# Designing a minibinder against arsenate reductase

The binder covers a mostly helical surface of arsenate reductase, where a patch of nonpolar side chains is bordered by charged and polar ones.

Target sequence: MKLKVLFVCTHNSARSQMAEAFLNALYGERFEAFSAGTHPGTLNPYVVRAMKEIGIDLSNNKTKSVTEFKGKRFDYVVTVCDQAKEECPYFPGALQYIHKGFEDPSTFTGSDEEIMERVRKLRDEIEQWVMETFRKI

Starting minibinder, 66 residues: QTREELLRRYRAMLREIRRLFKSASEDVKEHVRALRRRMRRAMRRGDVRSAVLLARFAIKMQRYFQ

Every structure and binding outcome here is computed rather than measured. Each variant is made from, and compared with, the best design so far, called the reference. Swaps are always in the binder.

## 1. R56E

Would R56E disrupt binding to the target?

Yes, predicted binding is severely disrupted. On binder helix 3, R56 rests against target I54 and forms a salt bridge with target E127. The variant cannot be placed reliably, plausibly because glutamate turns that attraction into repulsion.

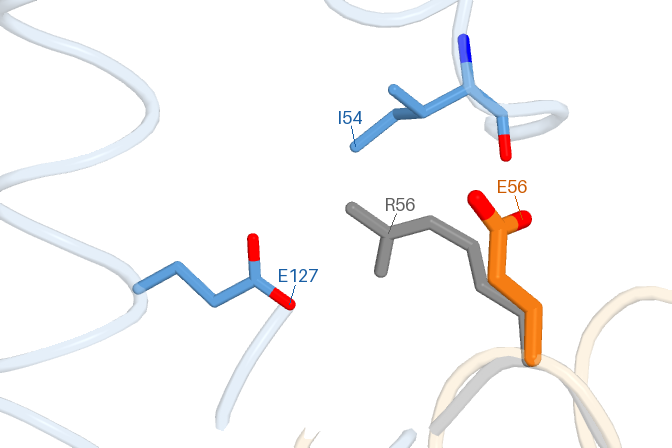
R56E overlaid on the reference pose, with the old side chain gray, the new one orange, and target I54 and E127 blue. Here and below, any dashes link polar atoms that lie close in one sampled model; the text follows the consensus of the predictions, so the two can differ.

## 2. D27V + R56T + M61V

Does D27V + R56T + M61V outperform the reference?

No, it is predicted to underperform badly, with no dependable binding mode. The swaps remove the charges that pair with target R135 and E127, and shorten the side chain touching target Y27. Any of these could be responsible.

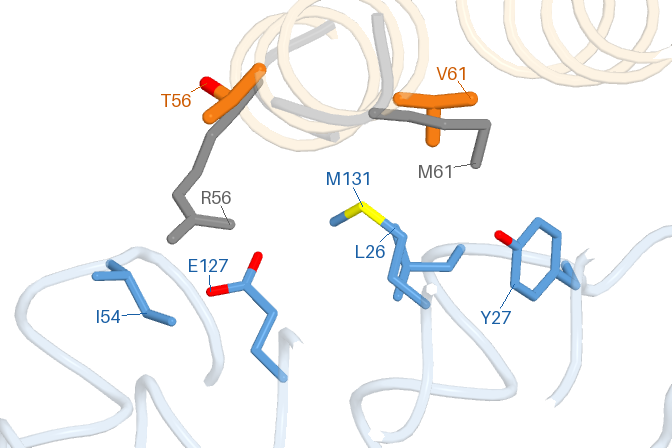
M61V and R56T with target L26, Y27, I54, E127 and M131.

## 3. V28W

If V28W is made, would you expect a stronger or weaker binder?

Stronger, in the prediction. In the binder loop before helix 2, valine only grazes target R135, whereas tryptophan lies against both E132 and R135. Its broad ring probably covers the nonpolar stems of these side chains.

Elsewhere, binder R38 gains a hydrogen bond to the target's L26 backbone, and binder R56 gains a salt bridge with target D124 while nearing the like-charged R123. Binder S25 and D27 lose their polar links to target R135. This variant becomes the reference.

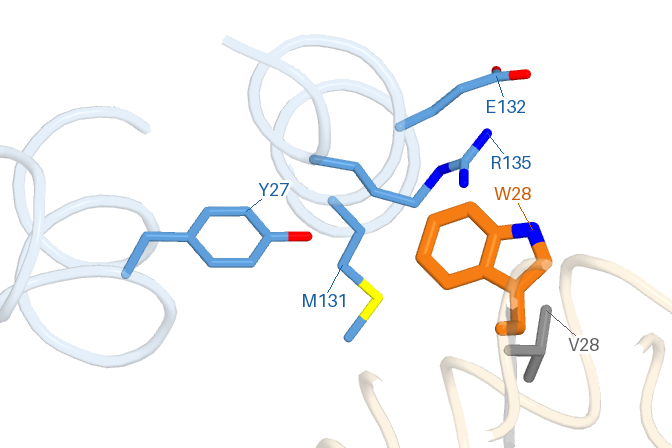
V28W with target Y27, M131, E132 and R135, the old binder overlaid on the new pose.

## 4. Y64H

Does Y64H cost us anything in binding?

Yes, predicted binding drops. On binder helix 3, Y64 lies across target D124, E127, Q128 and M131, hydrogen bonding to E127 and the D124 backbone. Histidine touches and hydrogen bonds to Q128 alone, which suggests that the smaller ring cannot span the site.

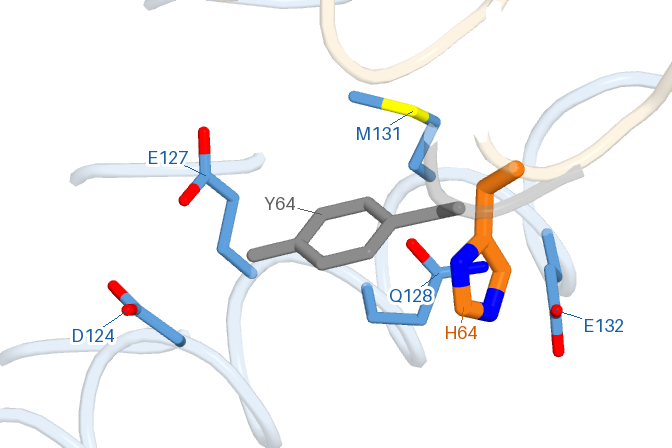
Y64H with target D124, E127, Q128, M131 and E132.

## 5. M61L

Is M61L tolerated without loss of affinity?

No, predicted affinity falls sharply. M61, on binder helix 3, sits against target M131, and the leucine variant finds no convincing placement. Both residues are hydrophobic, so the likely problem is shape: leucine branches where methionine is slender and flexible.

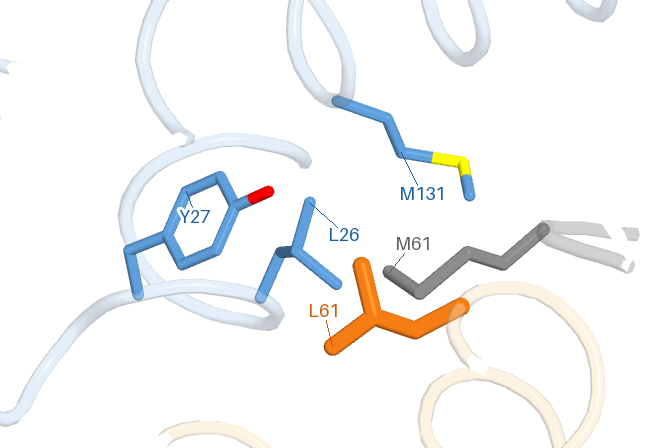
M61L with target L26, Y27 and M131.

## 6. R38I + R56V + M61E

Would R38I + R56V + M61E disrupt binding?

Yes, modelled binding suffers greatly, and the arrangement of the complex is uncertain. Isoleucine cannot make binder R38's hydrogen bonds to the target backbone at A25 and L26, and valine cannot pair with target D124 and E127. Glutamate also brings charge toward the target's nonpolar M131. These possible causes cannot be separated.

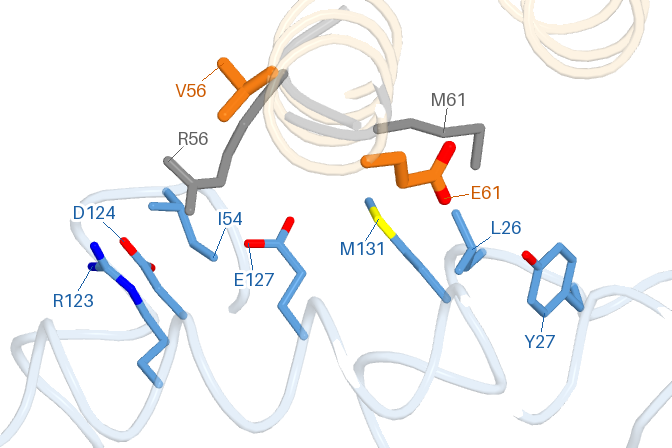
M61E and R56V overlaid on the reference pose, with target I54, D124, E127 and M131.

## 7. F65H

Is it correct to say that F65H outperforms the reference?

No, its predicted binding is far poorer. Just past binder helix 3, F65 contacts target Q128, M131 and E132, of which histidine keeps only E132. Neighboring binder Y64 also loses its hydrogen bonds, so the nonpolar phenyl ring may both cover target M131 and steady this end of the helix.

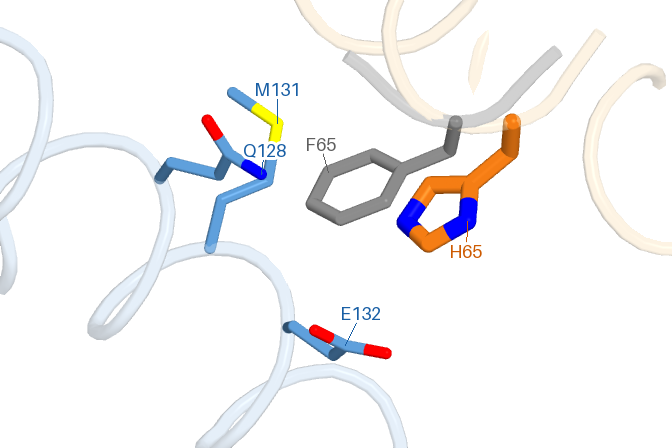
F65H with target Q128, M131 and E132.

## 8. R38N + L53Y + Y64R

Would you call R38N + L53Y + Y64R a stronger or weaker binder?

Much weaker, as modelled. On binder helix 3, L53 touches only target I56, while tyrosine also reaches F22, A25, L26 and I54 and hydrogen bonds to E127. However, binder N38 loses the bond to target A25, binder R64 is left with just a hydrogen bond to target Q128, and binder R56 loses its salt bridges. The losses apparently outweigh the added packing.

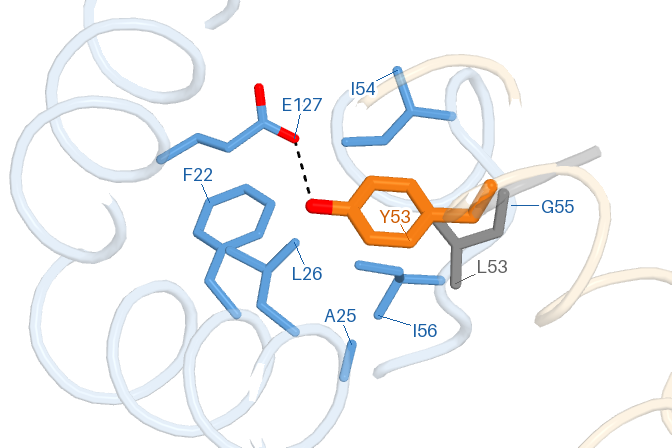
L53Y with target F22, A25, L26, I54, I56 and E127.

## 9. W28D

Does W28D cost us anything in binding?

Yes, the predicted cost is large. Aspartate forms a salt bridge with target R135 but gives up tryptophan's packing against E132 and R135. Binder R38 and R56 also lose their respective links to target L26 and D124. An ion pair seems a poor substitute for the ring's broad surface.

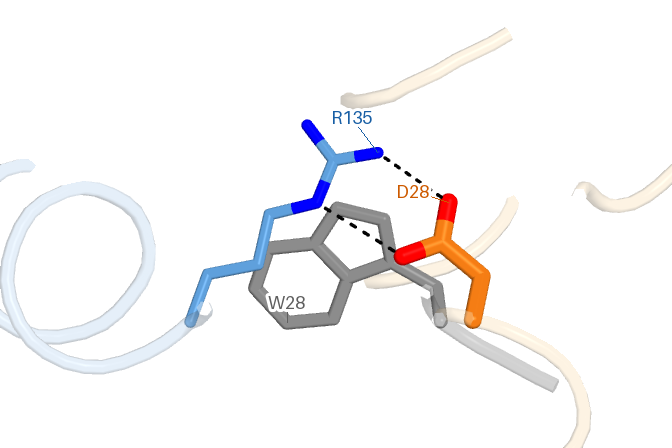
W28D with target R135, the old binder overlaid on the new pose.

## 10. L53Q + L54I + F57L

Is L53Q + L54I + F57L tolerated without loss of affinity?

No, computed affinity drops steeply, and no trustworthy complex emerges. On binder helix 3, L53 meets target I56, L54 brushes target A25, and F57 nestles among target F22, A25, L26, E127 and M131. Adding polarity and removing the ring probably erode this hydrophobic face, though no swap can be singled out here.

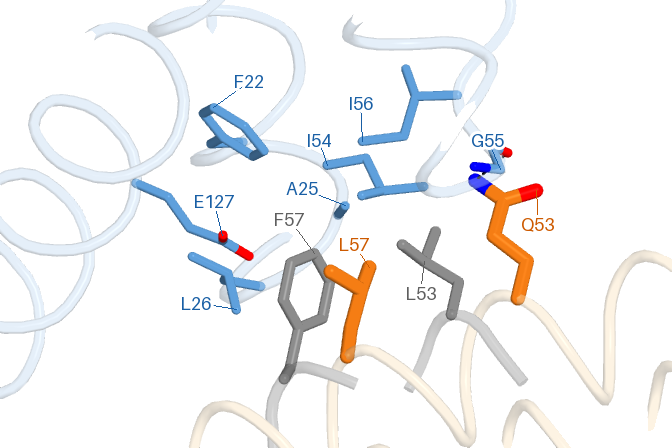
F57L and L53Q with target F22, A25, L26, I56 and E127.

## 11. F57W

Would F57W disrupt binding to the target?

Yes, a major disruption is predicted. Phenylalanine occupies the hollow lined by target F22, A25, L26 and M131. Tryptophan may be too bulky for it, although without a reliable structure the crowding remains a guess.

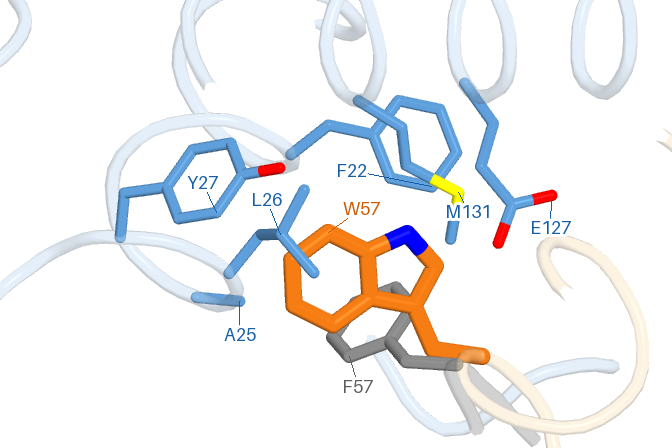
F57W overlaid on the reference pose, with target F22, A25, L26 and M131.

## 12. R9Q + L54A + Y64K

Does R9Q + L54A + Y64K outperform the reference?

No, it is expected to bind far less well, and its placement is unresolved. Binder R9, on helix 1, has no lasting target contact, and binder L54 only skims target A25. Losing Y64's ring and hydrogen bonds is the obvious suspect, but L54A could also loosen the binder's core.

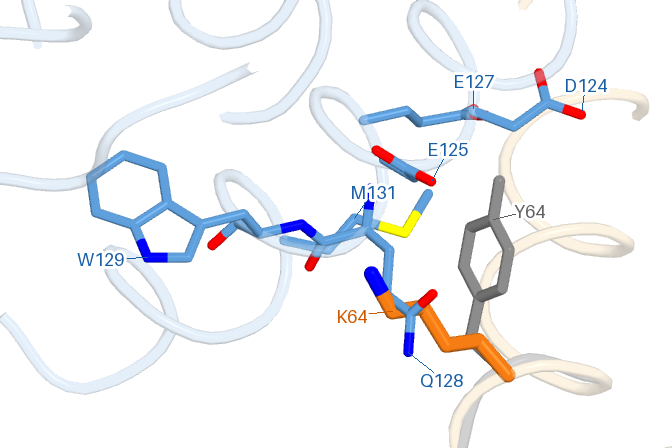
Y64K overlaid on the reference pose, with target D124, E127, Q128 and M131.

## 13. H31T + F57L + Y64H

If H31T + F57L + Y64H is made, is the result a stronger or weaker binder?

Far weaker, by prediction. Position 31 on binder helix 2 shifts its contact from target R135 to Y27. Binder L57 keeps target A25 and L26 but misses F22, E127 and M131, while binder H64 reaches only target Q128 and E132. New salt bridges from binder R37 and K60 do not appear to compensate for the reduced aromatic packing.

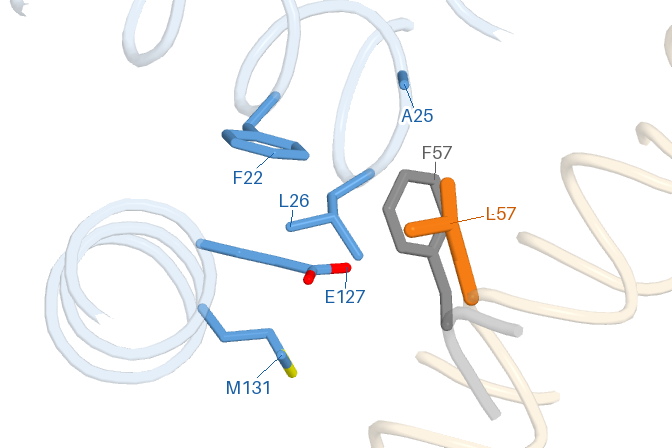
F57L with target F22, A25, L26, E127 and M131.

## 14. Y64A

Does Y64A cost us anything in binding?

Yes, predicted binding falls a long way. Alanine scarcely reaches target Q128, and tyrosine's packing and hydrogen bonds to target D124 and E127 are gone. Together with Y64H, this suggests that the site rewards a long aromatic side chain with a polar tip.

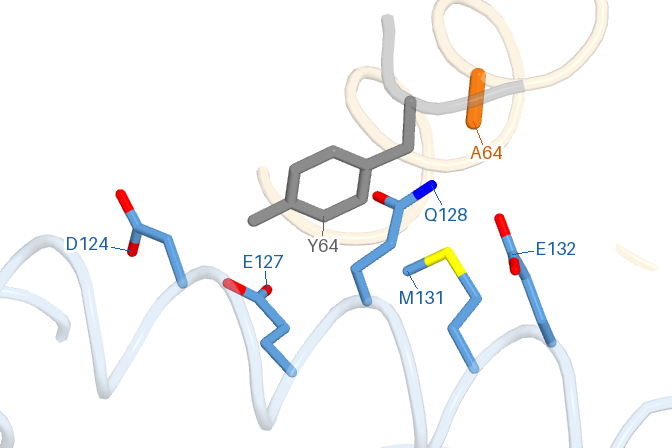
Y64A with target D124, E127, Q128, M131 and E132.

## 15. L35A

Is L35A tolerated without loss of affinity?

No, modelled affinity is greatly reduced. Neither residue at this position on binder helix 2 touches the target consistently, so direct contacts do not explain it. Binder F57 loses target M131, and binder K60 and Y64 lose their bonds to target D124. Leucine may therefore support helix 3 from within.

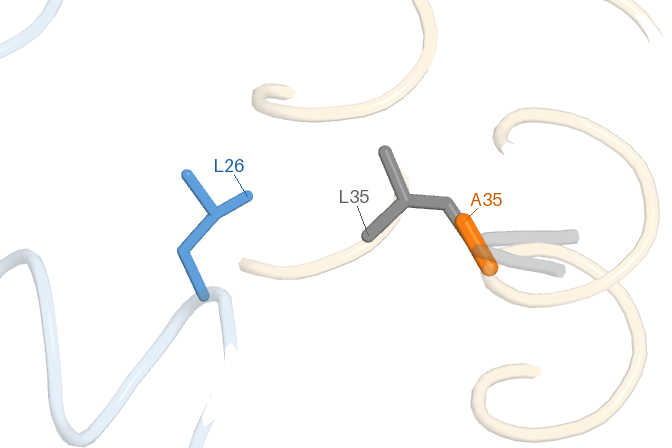
L35A with target L26.

## 16. D27R + F57Y + M61V

Would D27R + F57Y + M61V disrupt binding?

Yes, predicted binding is heavily impaired, with no settled docking position. Binder D27 lightly touches target R135, which arginine could repel. Tyrosine adds a hydroxyl to the ring facing the target's hydrophobic hollow, and valine shortens the reach toward target M131. Each swap's share is unknown.

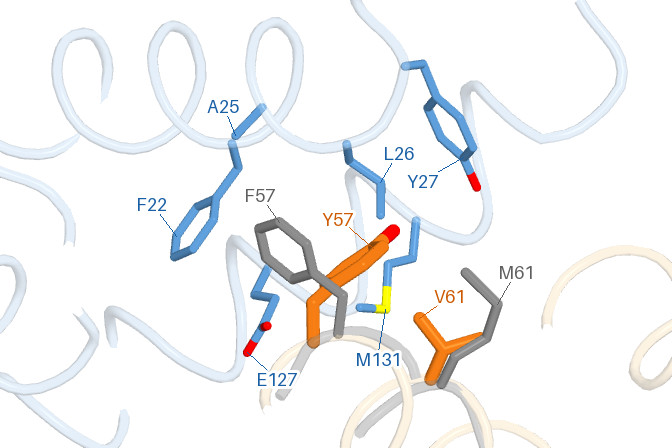
F57Y and M61V overlaid on the reference pose, with target F22, A25, L26 and M131.

## 17. E4R + H31T + M61I

Is it correct to say that E4R + H31T + M61I outperforms the reference?

Yes, it is predicted to bind better. Position 4 on binder helix 1 makes no persistent target contact before or after. Binder H31's packing against target R135 gives way to threonine's light touch on target Y27 and R135, and isoleucine keeps methionine's contact with target M131. Binder L35 now meets target L26, while binder K60 loses target D124 and E127.

The hydrophobic face may sit more snugly, but the contacts offer no clear explanation and no single swap can be credited. This variant becomes the reference.

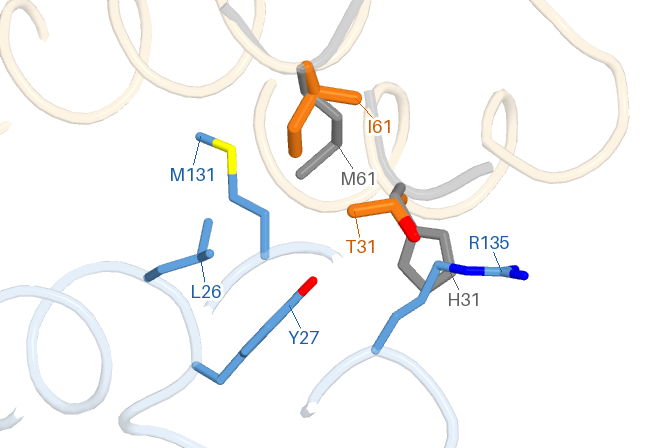
M61I and H31T with target L26, Y27, M131 and R135.

## 18. F57L

With F57L alone, would you call the result a stronger or weaker binder?

Much weaker in the prediction, which yields no credible bound arrangement. In the reference, binder F57 contacts target F22, A25, L26, E127 and M131. With this swap isolated, hydrophobicity alone looks insufficient, probably because leucine cannot fill the hollow as the flat ring does.

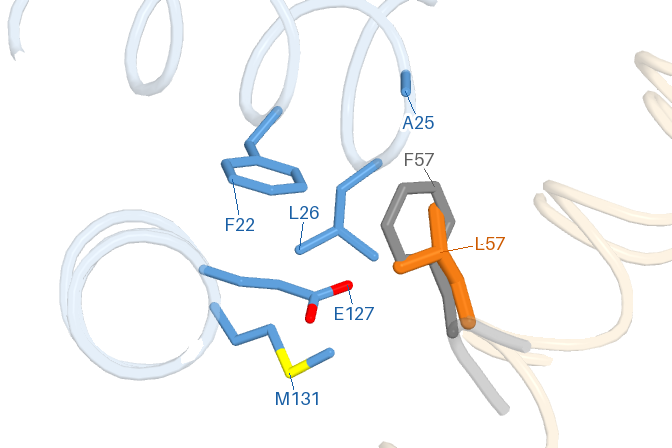
F57L with target F22, A25, L26, E127 and M131.

## What this target wants from a binder

The best design is variant 17, which carries E4R + V28W + H31T + M61I. It is predicted to bind better than the start, and its interface is modelled with confidence.

Final sequence: QTRRELLRRYRAMLREIRRLFKSASEDWKETVRALRRRMRRAMRRGDVRSAVLLARFAIKIQRYFQ

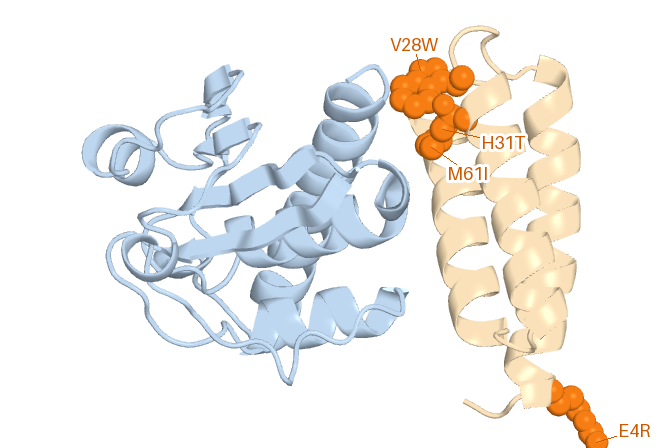
The whole final complex, with the target pale blue, the binder pale orange, and side chains that differ from the start as orange spheres.

The predictions favor an interface carried by binder helix 3 and the nearby loops. At its center, phenylalanine at binder position 57 fills the hollow around target F22, A25 and L26. Target M131 is surrounded by binder W28, F57, I61, Y64 and F65. Among the residues tried, position 28 does best with a broad ring, 64 with tyrosine's ring and hydrogen-bonding tip, and 65 with a nonpolar aromatic. Position 61 accepts methionine or, alongside E4R + H31T, isoleucine. Binder L35 appears to brace this face, and binder L53 covers target I56.

At the rim, the favored design uses arginines: binder R56 pairs with target D124 and E127, binder R41 pairs with target E29, and binder R38 hydrogen bonds to the target backbone at A25 and L26. Of these, only R56 is tested alone.

The predictions disfavor acidic residues at binder positions 28 and 56, leucine or tryptophan at 57, leucine at 61, and smaller side chains at 35, 64 and 65. They favor keeping well-fitted aromatic packing over trading it for a salt bridge at the edge.